# Substitutions in a minibinder directed at a Streptomyces zinc finger protein

Target, a Streptomyces zinc finger protein or one domain of it: MTEIVVYELDRPAAAPGGTQRRVRRVHVAPAAPGSHTVAGPRTLCGKDTFAMETTGLRPSEHPGEPWYPTEHASVACPDCDAVMEV

Starting design, a minibinder of 91 residues: NKKEEKEIRRELRLIIIHFKSWLEYFKYLEEKGLIKNAPEYKKKLEKKKKEMERVMKDPGLSDEEKLRKAMKVFNEVEEIFDEILEEIKNN

Predicted structure:
């Protein structure tokens, strides 16, 4: 079983040259079947992933570390965290 | 001990969430018209759903036994998706 970290962004993709999109919330989703790099359709908390940015981060590759990047700890989804934490 | 039991229950939750996610992914593939033999694969997946429910509801299984059996069912579902994805590639 593989999970992939995904970013909920604060706005939809803008035209080139627009303001930098910010990470509003960090979620985690099951990978799609047959892939380790494609997010499935729903986060662990049940949100649609289609508008989210898929990262290259798979929590299973970093055991003992937080599932989210430390620079985004303040916006880690608490519902996803509840499933990922013991 | 309680810490080990919590980890097993977390893994059981994750298996169920992954399984439901993959059933939703099957629905997405079906809606896109990508699966030629969708009714037969749907029957196979429905049988696995019932197997998983039986495992989770069995009062005679410890949580560790549930985890072992649930992972076996999930691996069988993974094989079904391997077939689906191979069919899509060859079509």
């Amino acid at each position: 079983m593989t999970e992939i970290v995904v970013y909920e962004l604060d706005r939809p993709a803008a035209a080139p040259g627009g303001t930098q999109r910010r990470v509003r919330r960090v979620h985690v989703a099951p990978a799609a079947p047959g892939s380790h790099t494609v997010a499935g359709p729903r986060t662990l908390c049940g949100k649609d992933t289609f508008a989210m940015e898929t990262t290259g981060l798979r929590p299973s590759e970093h055991p003992g570390e937080p599932w989210y990047p430390t620079e985004h700890a303040s916006v880690a989804c608490p519902d996803c965290d509840a499933v990922m934490e013991v | 001990n309680k810490k080990e039991e919590k980890e097993i229950r977390r893994e059981l939750r994750l298996i169920i969430i992954h399984f439901k996610s993959w059933l939703e992914y099957f629905k997405y593939l079906e809606e896109k018209g990508l699966i030629k033999n969708a009714p037969e694969y749907k029957k196979k997946l429905e049988k696995k759903k019932k197997e998983m429910e039986r495992v989770m509801k069995d009062p005679g299984l410890s949580d560790e036994e549930k985890l072992r059996k649930a992972m076996k069912v999930f691996n069988e579902v993974e094989e079904i998706f391997d077939e689906i994805l191979e069919e899509i590639k060859n079509n």

The site on the target consists mostly of loops. It includes the N-terminal residues M1 to E3, the stretch from P30 to G34, residues P41, R42 and L44, and the C-terminal segment from V83 to V86. The binder meets it chiefly with helix 1, supported by F74 and F81 of helix 3. All structures and effects on binding are computational judgments of a predicted interface, and none has been measured.

## The proline-rich surface

The E24→L mutant is built from the starting design and is predicted to be the stronger binder. In helix 1, E24 lies against target P41 and R42 and forms a salt bridge with the arginine. Leucine gives up the salt bridge but touches both residues, while binder I17 gains contact with target L44 and binder Y28 with target P41. A nonpolar side chain may suit the proline ring and the aliphatic part of the arginine better than a carboxylate does. This mutant becomes the best design so far.

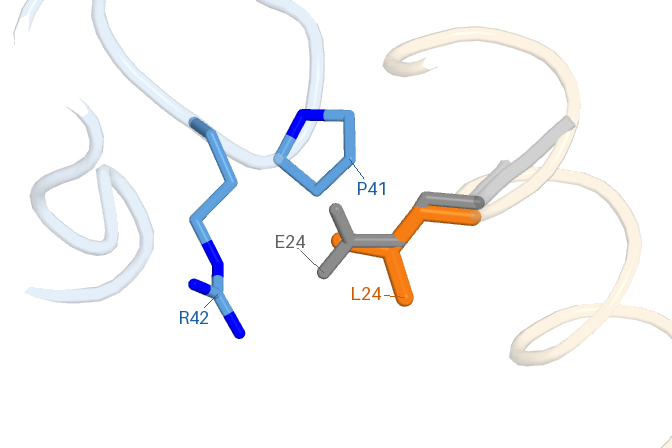
E24→L beside target P41 and R42, with the old side chain in gray, the new one in orange and target residues in blue. These views use one predicted model apiece and draw its polar contacts as dashes; only those that persist from model to model count as bonds in the text.

Following W22→I, the target is expected to be bound about as well as by the best design so far. The tryptophan, in helix 1, donates a hydrogen bond to the backbone of target A31 and rests on P33. Isoleucine retains only the proline contact, and binder R13 loses touch with target V83. The hydrogen bond therefore appears dispensable, although W22 is kept.

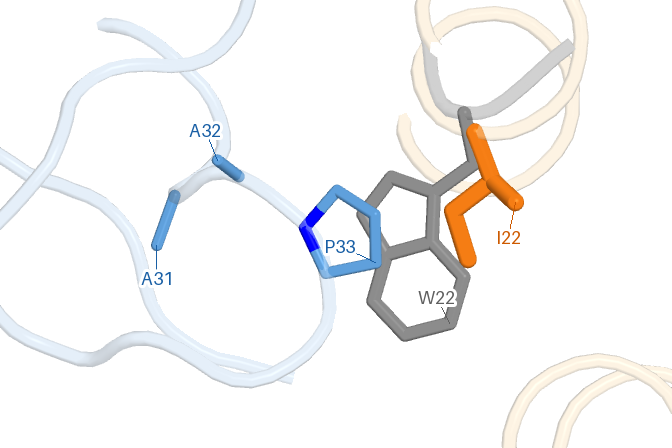
W22→I with target A31, A32 and P33.

Carrying L85→F, the binder is predicted to be no different in strength from the best design so far. L85, in helix 3, only grazes target P33 and G34. The larger phenylalanine settles against P33, while binder K6 loses its contact with target V86. Fuller coverage of the proline brings no net gain, and the leucine stays.

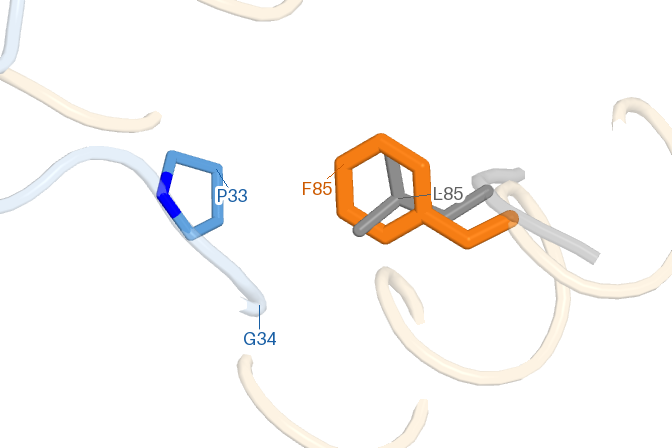
L85→F with target P33 and G34.

## The target's N terminus and the neighboring loops

After H18→R, the binder is predicted to bind far more loosely. H18, in the middle of helix 1, sits against target M1, E3 and P30 and forms a hydrogen bond to the backbone of T2. Arginine could in principle pair with E3, but the mutant has no reliably modelled position on the target. A long, charged side chain may be unable to replace the compact ring.

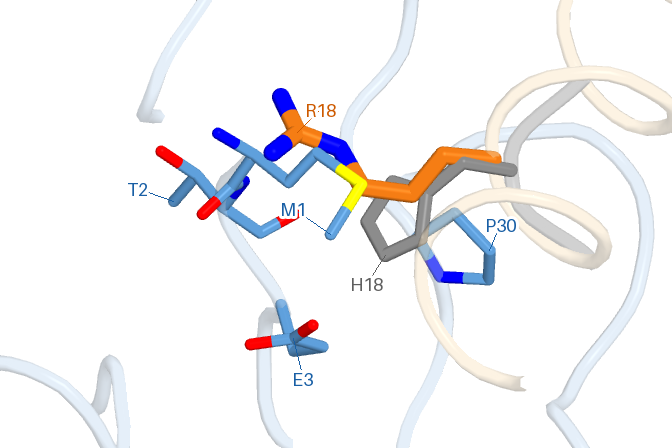
H18→R laid onto the earlier design's pose, with target M1, T2, E3 and P30.

The H18→M mutant, also built from the best design so far, is computed to be much the weaker binder. Again the complex cannot be modelled with confidence. Methionine is neutral and flexible, but it cannot reproduce the histidine's hydrogen bond to target T2. Removing the charge of the previous substitution is evidently not enough.

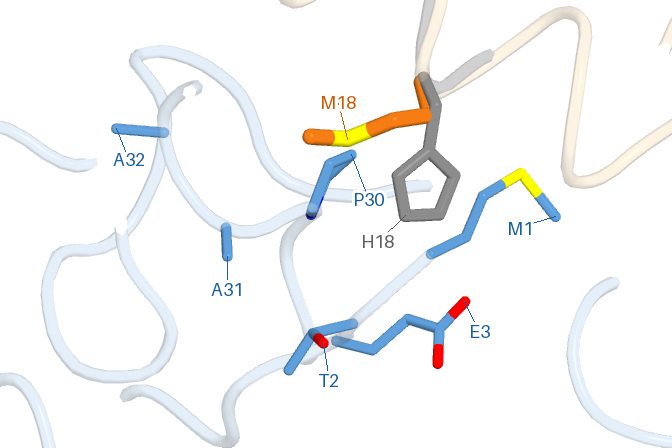
H18→M laid onto the earlier design's pose, with target M1 to E3 and P30 to A32.

Following L24→F, the target is expected to be bound far worse than by the best design so far. Phenylalanine touches target P41 and R42, as leucine does. Elsewhere, binder L85 gains contact with target P33, and binder I17 loses target L44. These small shifts do not readily explain so large a drop, though the rigid ring may be too bulky to let helix 1 sit as before. L24 is retained.

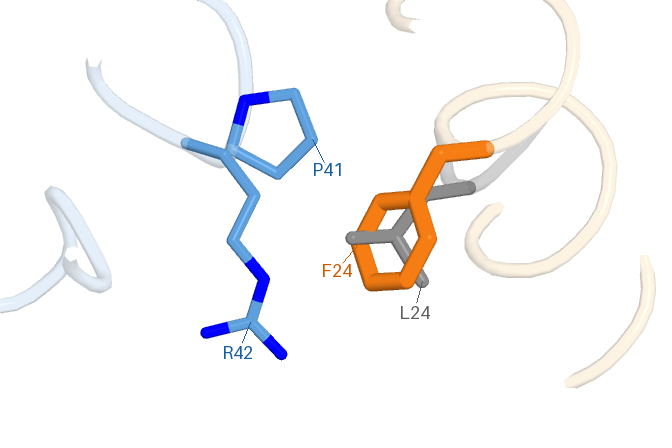
L24→F with target P41 and R42.

Carrying H18→F, the binder is predicted to be much weaker than the best design so far, and its placement on the target is uncertain. Phenylalanine preserves a flat ring but lacks the nitrogens with which histidine can bond to target T2. Taken with the arginine and methionine mutants, this suggests that the position needs both the shape and the polarity of histidine, which stays.

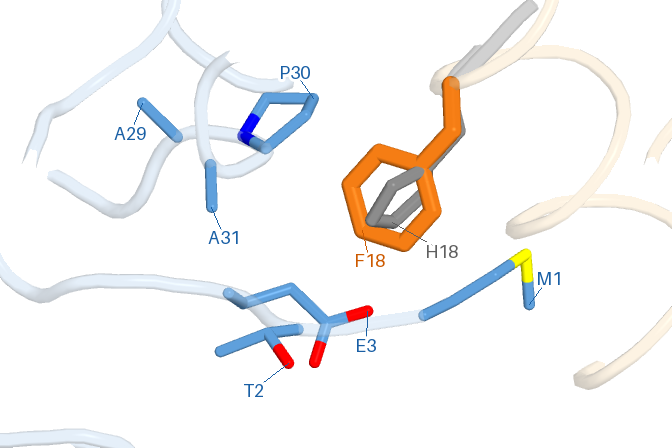
H18→F laid onto the earlier design's pose, with target M1 to E3 and A29 to A31.

After W22→Y, the binder is expected to bind much as before. Tyrosine lies on target P33 without making the tryptophan's hydrogen bond to A31. Binder L85 gains contact with target P33, and binder R13 loses target V83. As with isoleucine, a nonpolar surface against the proline seems sufficient. The substitution is not carried forward.

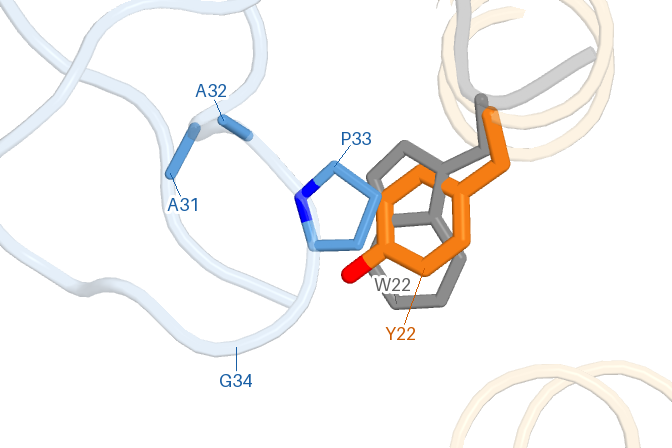
W22→Y with target A31, A32, P33 and G34.

## The loop bearing P41 and R42

The S21→N mutant is made from the best design so far and is predicted to be the stronger of the two. S21, in helix 1, touches only target P30. Asparagine keeps this contact, reaches P41 and forms a hydrogen bond to the backbone of R42. Binder L85 also gains target P33, while binder K6 loses target V86. The amide probably has the length needed to link the two parts of the site and satisfy a backbone group. The best design so far now carries E24→L/S21→N.

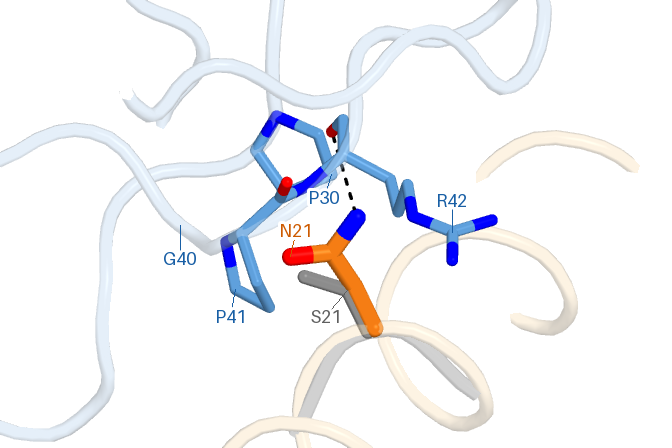
S21→N with target P30, G40, P41 and R42.

Following N21→Y, the target is expected to be bound far worse than by the best design so far. No dependable arrangement of the complex emerges. The space between target P30 and P41 accepts serine or asparagine but is probably too narrow for tyrosine, whose hydroxyl would also lie too far out to replace the bond to R42. N21 is kept.

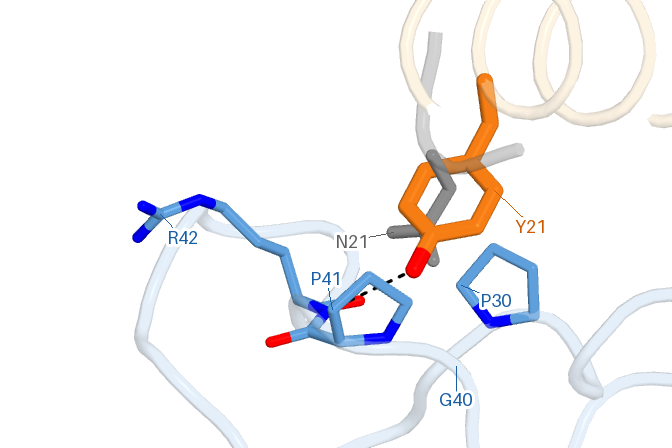
N21→Y with target P30, G40, P41 and R42.

## The C-terminal segment and the surface around P33

Carrying R10→I, the binder is predicted to be weaker than the best design so far. R10, early in helix 1, forms a hydrogen bond to the backbone of target M84 and lies along V86. Isoleucine touches target E85 instead, and binder R13 loses target V83. A short nonpolar side chain cannot donate a hydrogen bond, which plausibly loosens the hold on this end of the target. The arginine stays.

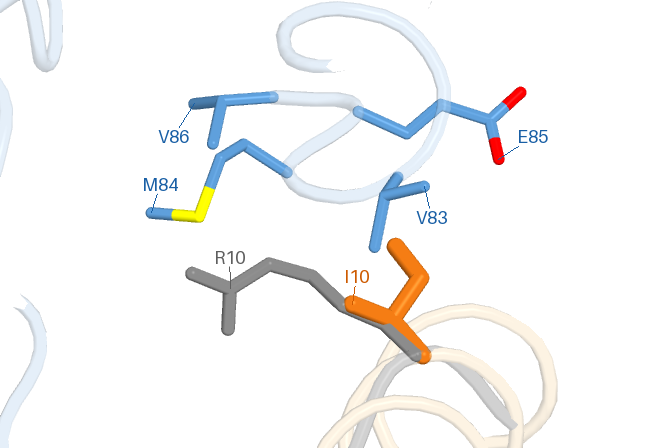
R10→I with target V83, M84, E85 and V86.

After W22→K, the binder is expected to bind far more loosely, and it has no well-defined position on the target. Loss of the hydrogen bond to target A31 is unlikely to be the cause, since isoleucine and tyrosine do without it. More probably, a flexible, charged side chain is a poor cover for target P33. W22 remains.

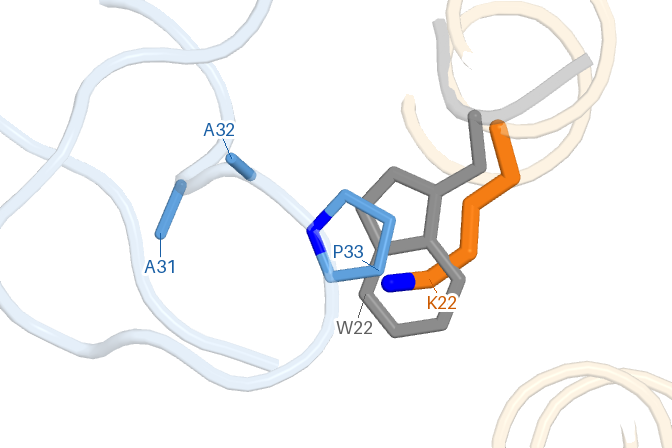
W22→K laid onto the earlier design's pose, with target A31, A32 and P33.

The W22→Y mutant is built again, now with N21 present, and is predicted to be neither stronger nor weaker than the best design so far. Tyrosine once more keeps target P33 and forgoes the bond to A31, and here binder H18 gains a hydrogen bond to target E3. Tolerance of tyrosine thus holds in both backgrounds, but tryptophan is retained.

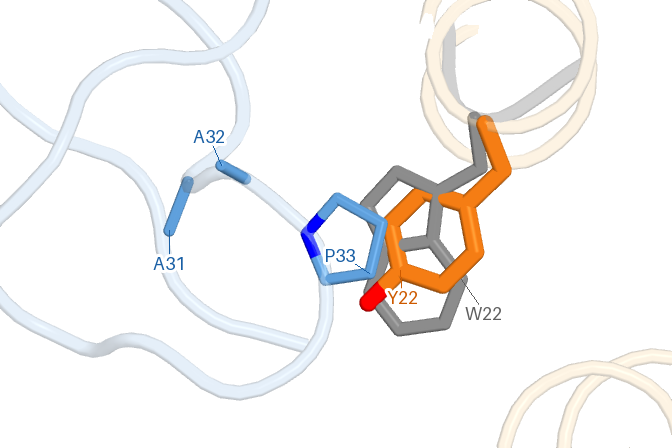
W22→Y with target A31, A32 and P33.

Following K6→R, the target is expected to be bound as well as by the best design so far. Near the start of helix 1, lysine and arginine alike only brush target V86. The hydrogen bond from binder H18 to target E3 appears here too, without evident benefit. Exchanging long cationic side chains at this margin seems to matter little, and K6 stays.

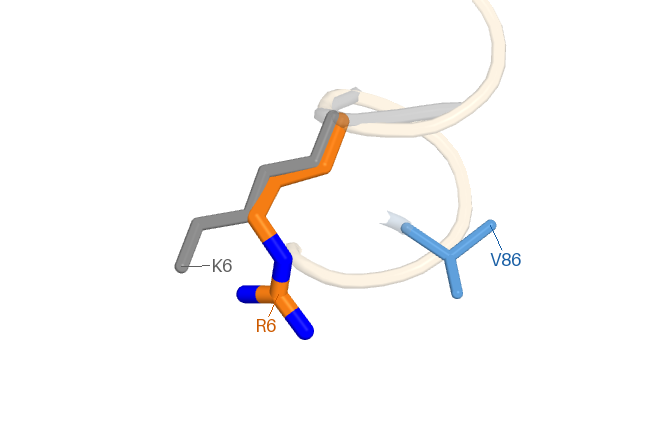
K6→R with target V86.

## Nonpolar contacts of helix 1 and the surrounding helices

Carrying I15→V, the binder is computed to be about as strong as the best design so far. Both branched side chains touch target M1 from helix 1, so the additional carbon of isoleucine appears unnecessary for this contact. With no gain from valine, I15 is kept.

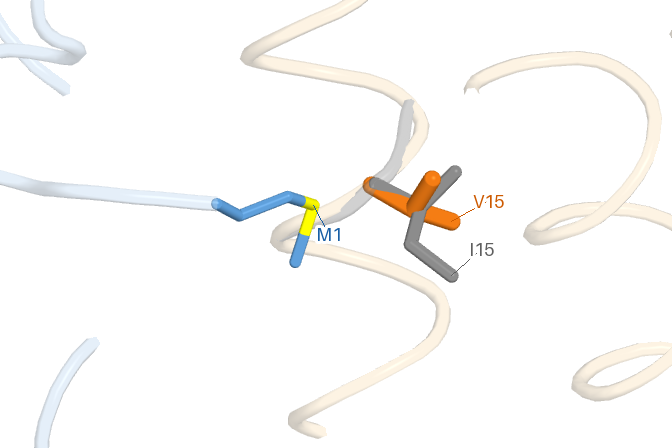
I15→V with target M1.

After L24→I, the binder is predicted to bind as before. Isoleucine holds target P41 but no longer touches R42, and binder K6 regains target V86. This suggests that the position mainly needs a medium-sized aliphatic group on the proline, with the arginine contact being secondary. Leucine remains.

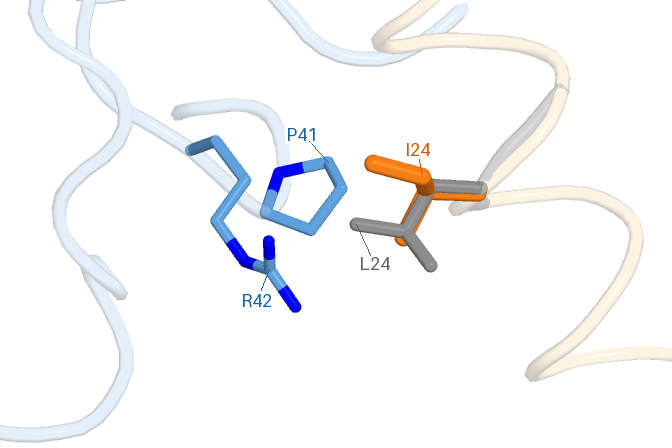
L24→I with target P41 and R42.

The E46→D mutant, made from the best design so far, is expected to be neither the stronger nor the weaker binder. The position lies in helix 2, where neither residue makes a persistent contact with the target. The substitution shortens the side chain while preserving its charge, and it is not adopted.

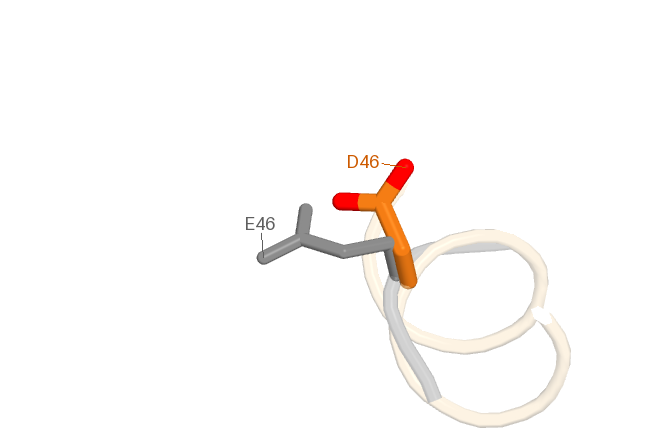
E46→D, with no target residue close enough to be drawn.

Following L14→A, the target is predicted to be bound far worse than by the best design so far. L14, in helix 1, fits against target L44 and V83, whereas alanine reaches neither and only skims M1. The hydrogen bonds from binder R10 to the backbone of target M84 and from binder H18 to that of target T2 are also lost, although H18 gains one to target E3. The leucine probably both fills a hydrophobic patch and positions its neighbors on the helix. It is retained.

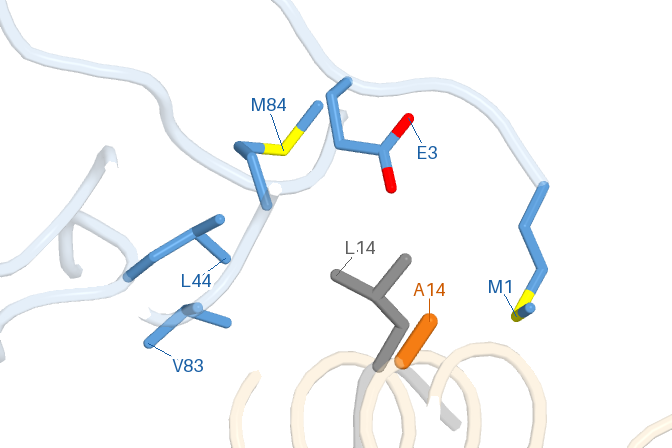
L14→A with target M1, E3, L44, V83 and M84.

Carrying N75→D, the binder is expected to be no different in strength from the best design so far. Neither side chain at this helix 3 position engages the target consistently, which may explain why the added negative charge is tolerated. Binder K6 regains target V86 to no apparent effect, and N75 stays.

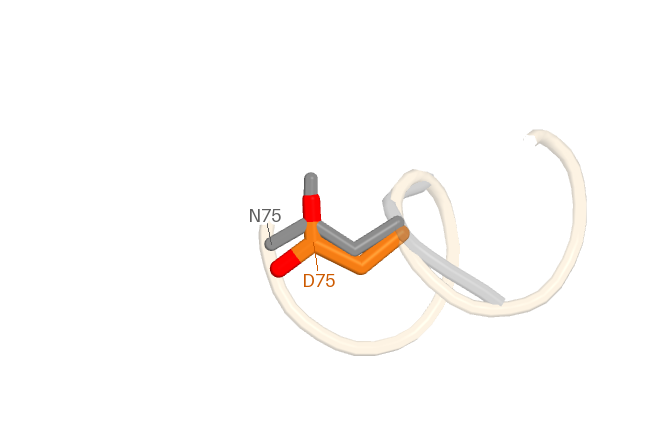
N75→D, with no target residue close enough to be drawn.

## The complete interface

The best design overall carries E24→L/S21→N. It is predicted to bind more strongly than the starting design, and its interface is modelled with confidence.

Final design: NKKEEKEIRRELRLIIIHFKNWLLYFKYLEEKGLIKNAPEYKKKLEKKKKEMERVMKDPGLSDEEKLRKAMKVFNEVEEIFDEILEEIKNN

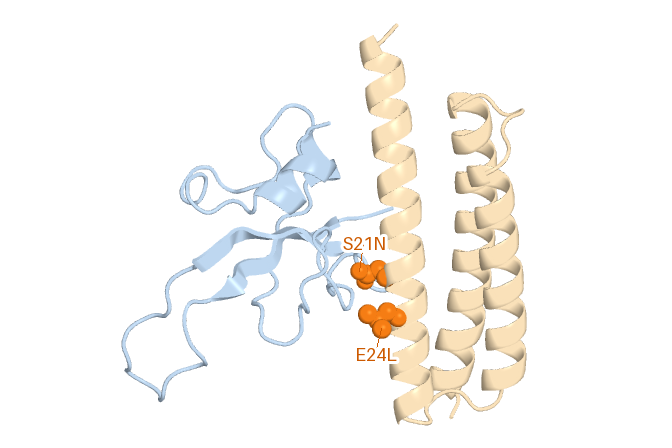
The whole final complex, with the target in pale blue, the binder in pale orange and the side chains that differ from the start as orange spheres.

The predictions favor a helix that covers the target's nonpolar patches while forming hydrogen bonds to its exposed backbone. On the binder, they favor histidine at position 18 for target T2, asparagine at 21 for target R42, and arginine at 10 for target M84. Among the nonpolar contacts, they favor leucine at 14 against target L44 and V83, and leucine or isoleucine at 24 on target P41, where leucine outperforms a salt-bridging glutamate. Position 22 accepts tryptophan, tyrosine or isoleucine over target P33, and position 15 accepts isoleucine or valine beside target M1. Binder R13, I17, Y25, Y28, F74 and F81 also line the interface, but their preferences are untested.

The substitutions to avoid, on these predictions, are arginine, methionine or phenylalanine at binder position 18, a large ring at 21 or 24, lysine at 22, alanine at 14 and isoleucine at 10. Conservative changes at the peripheral positions 6 and 85, or away from the target at 46 and 75, offer no predicted gain.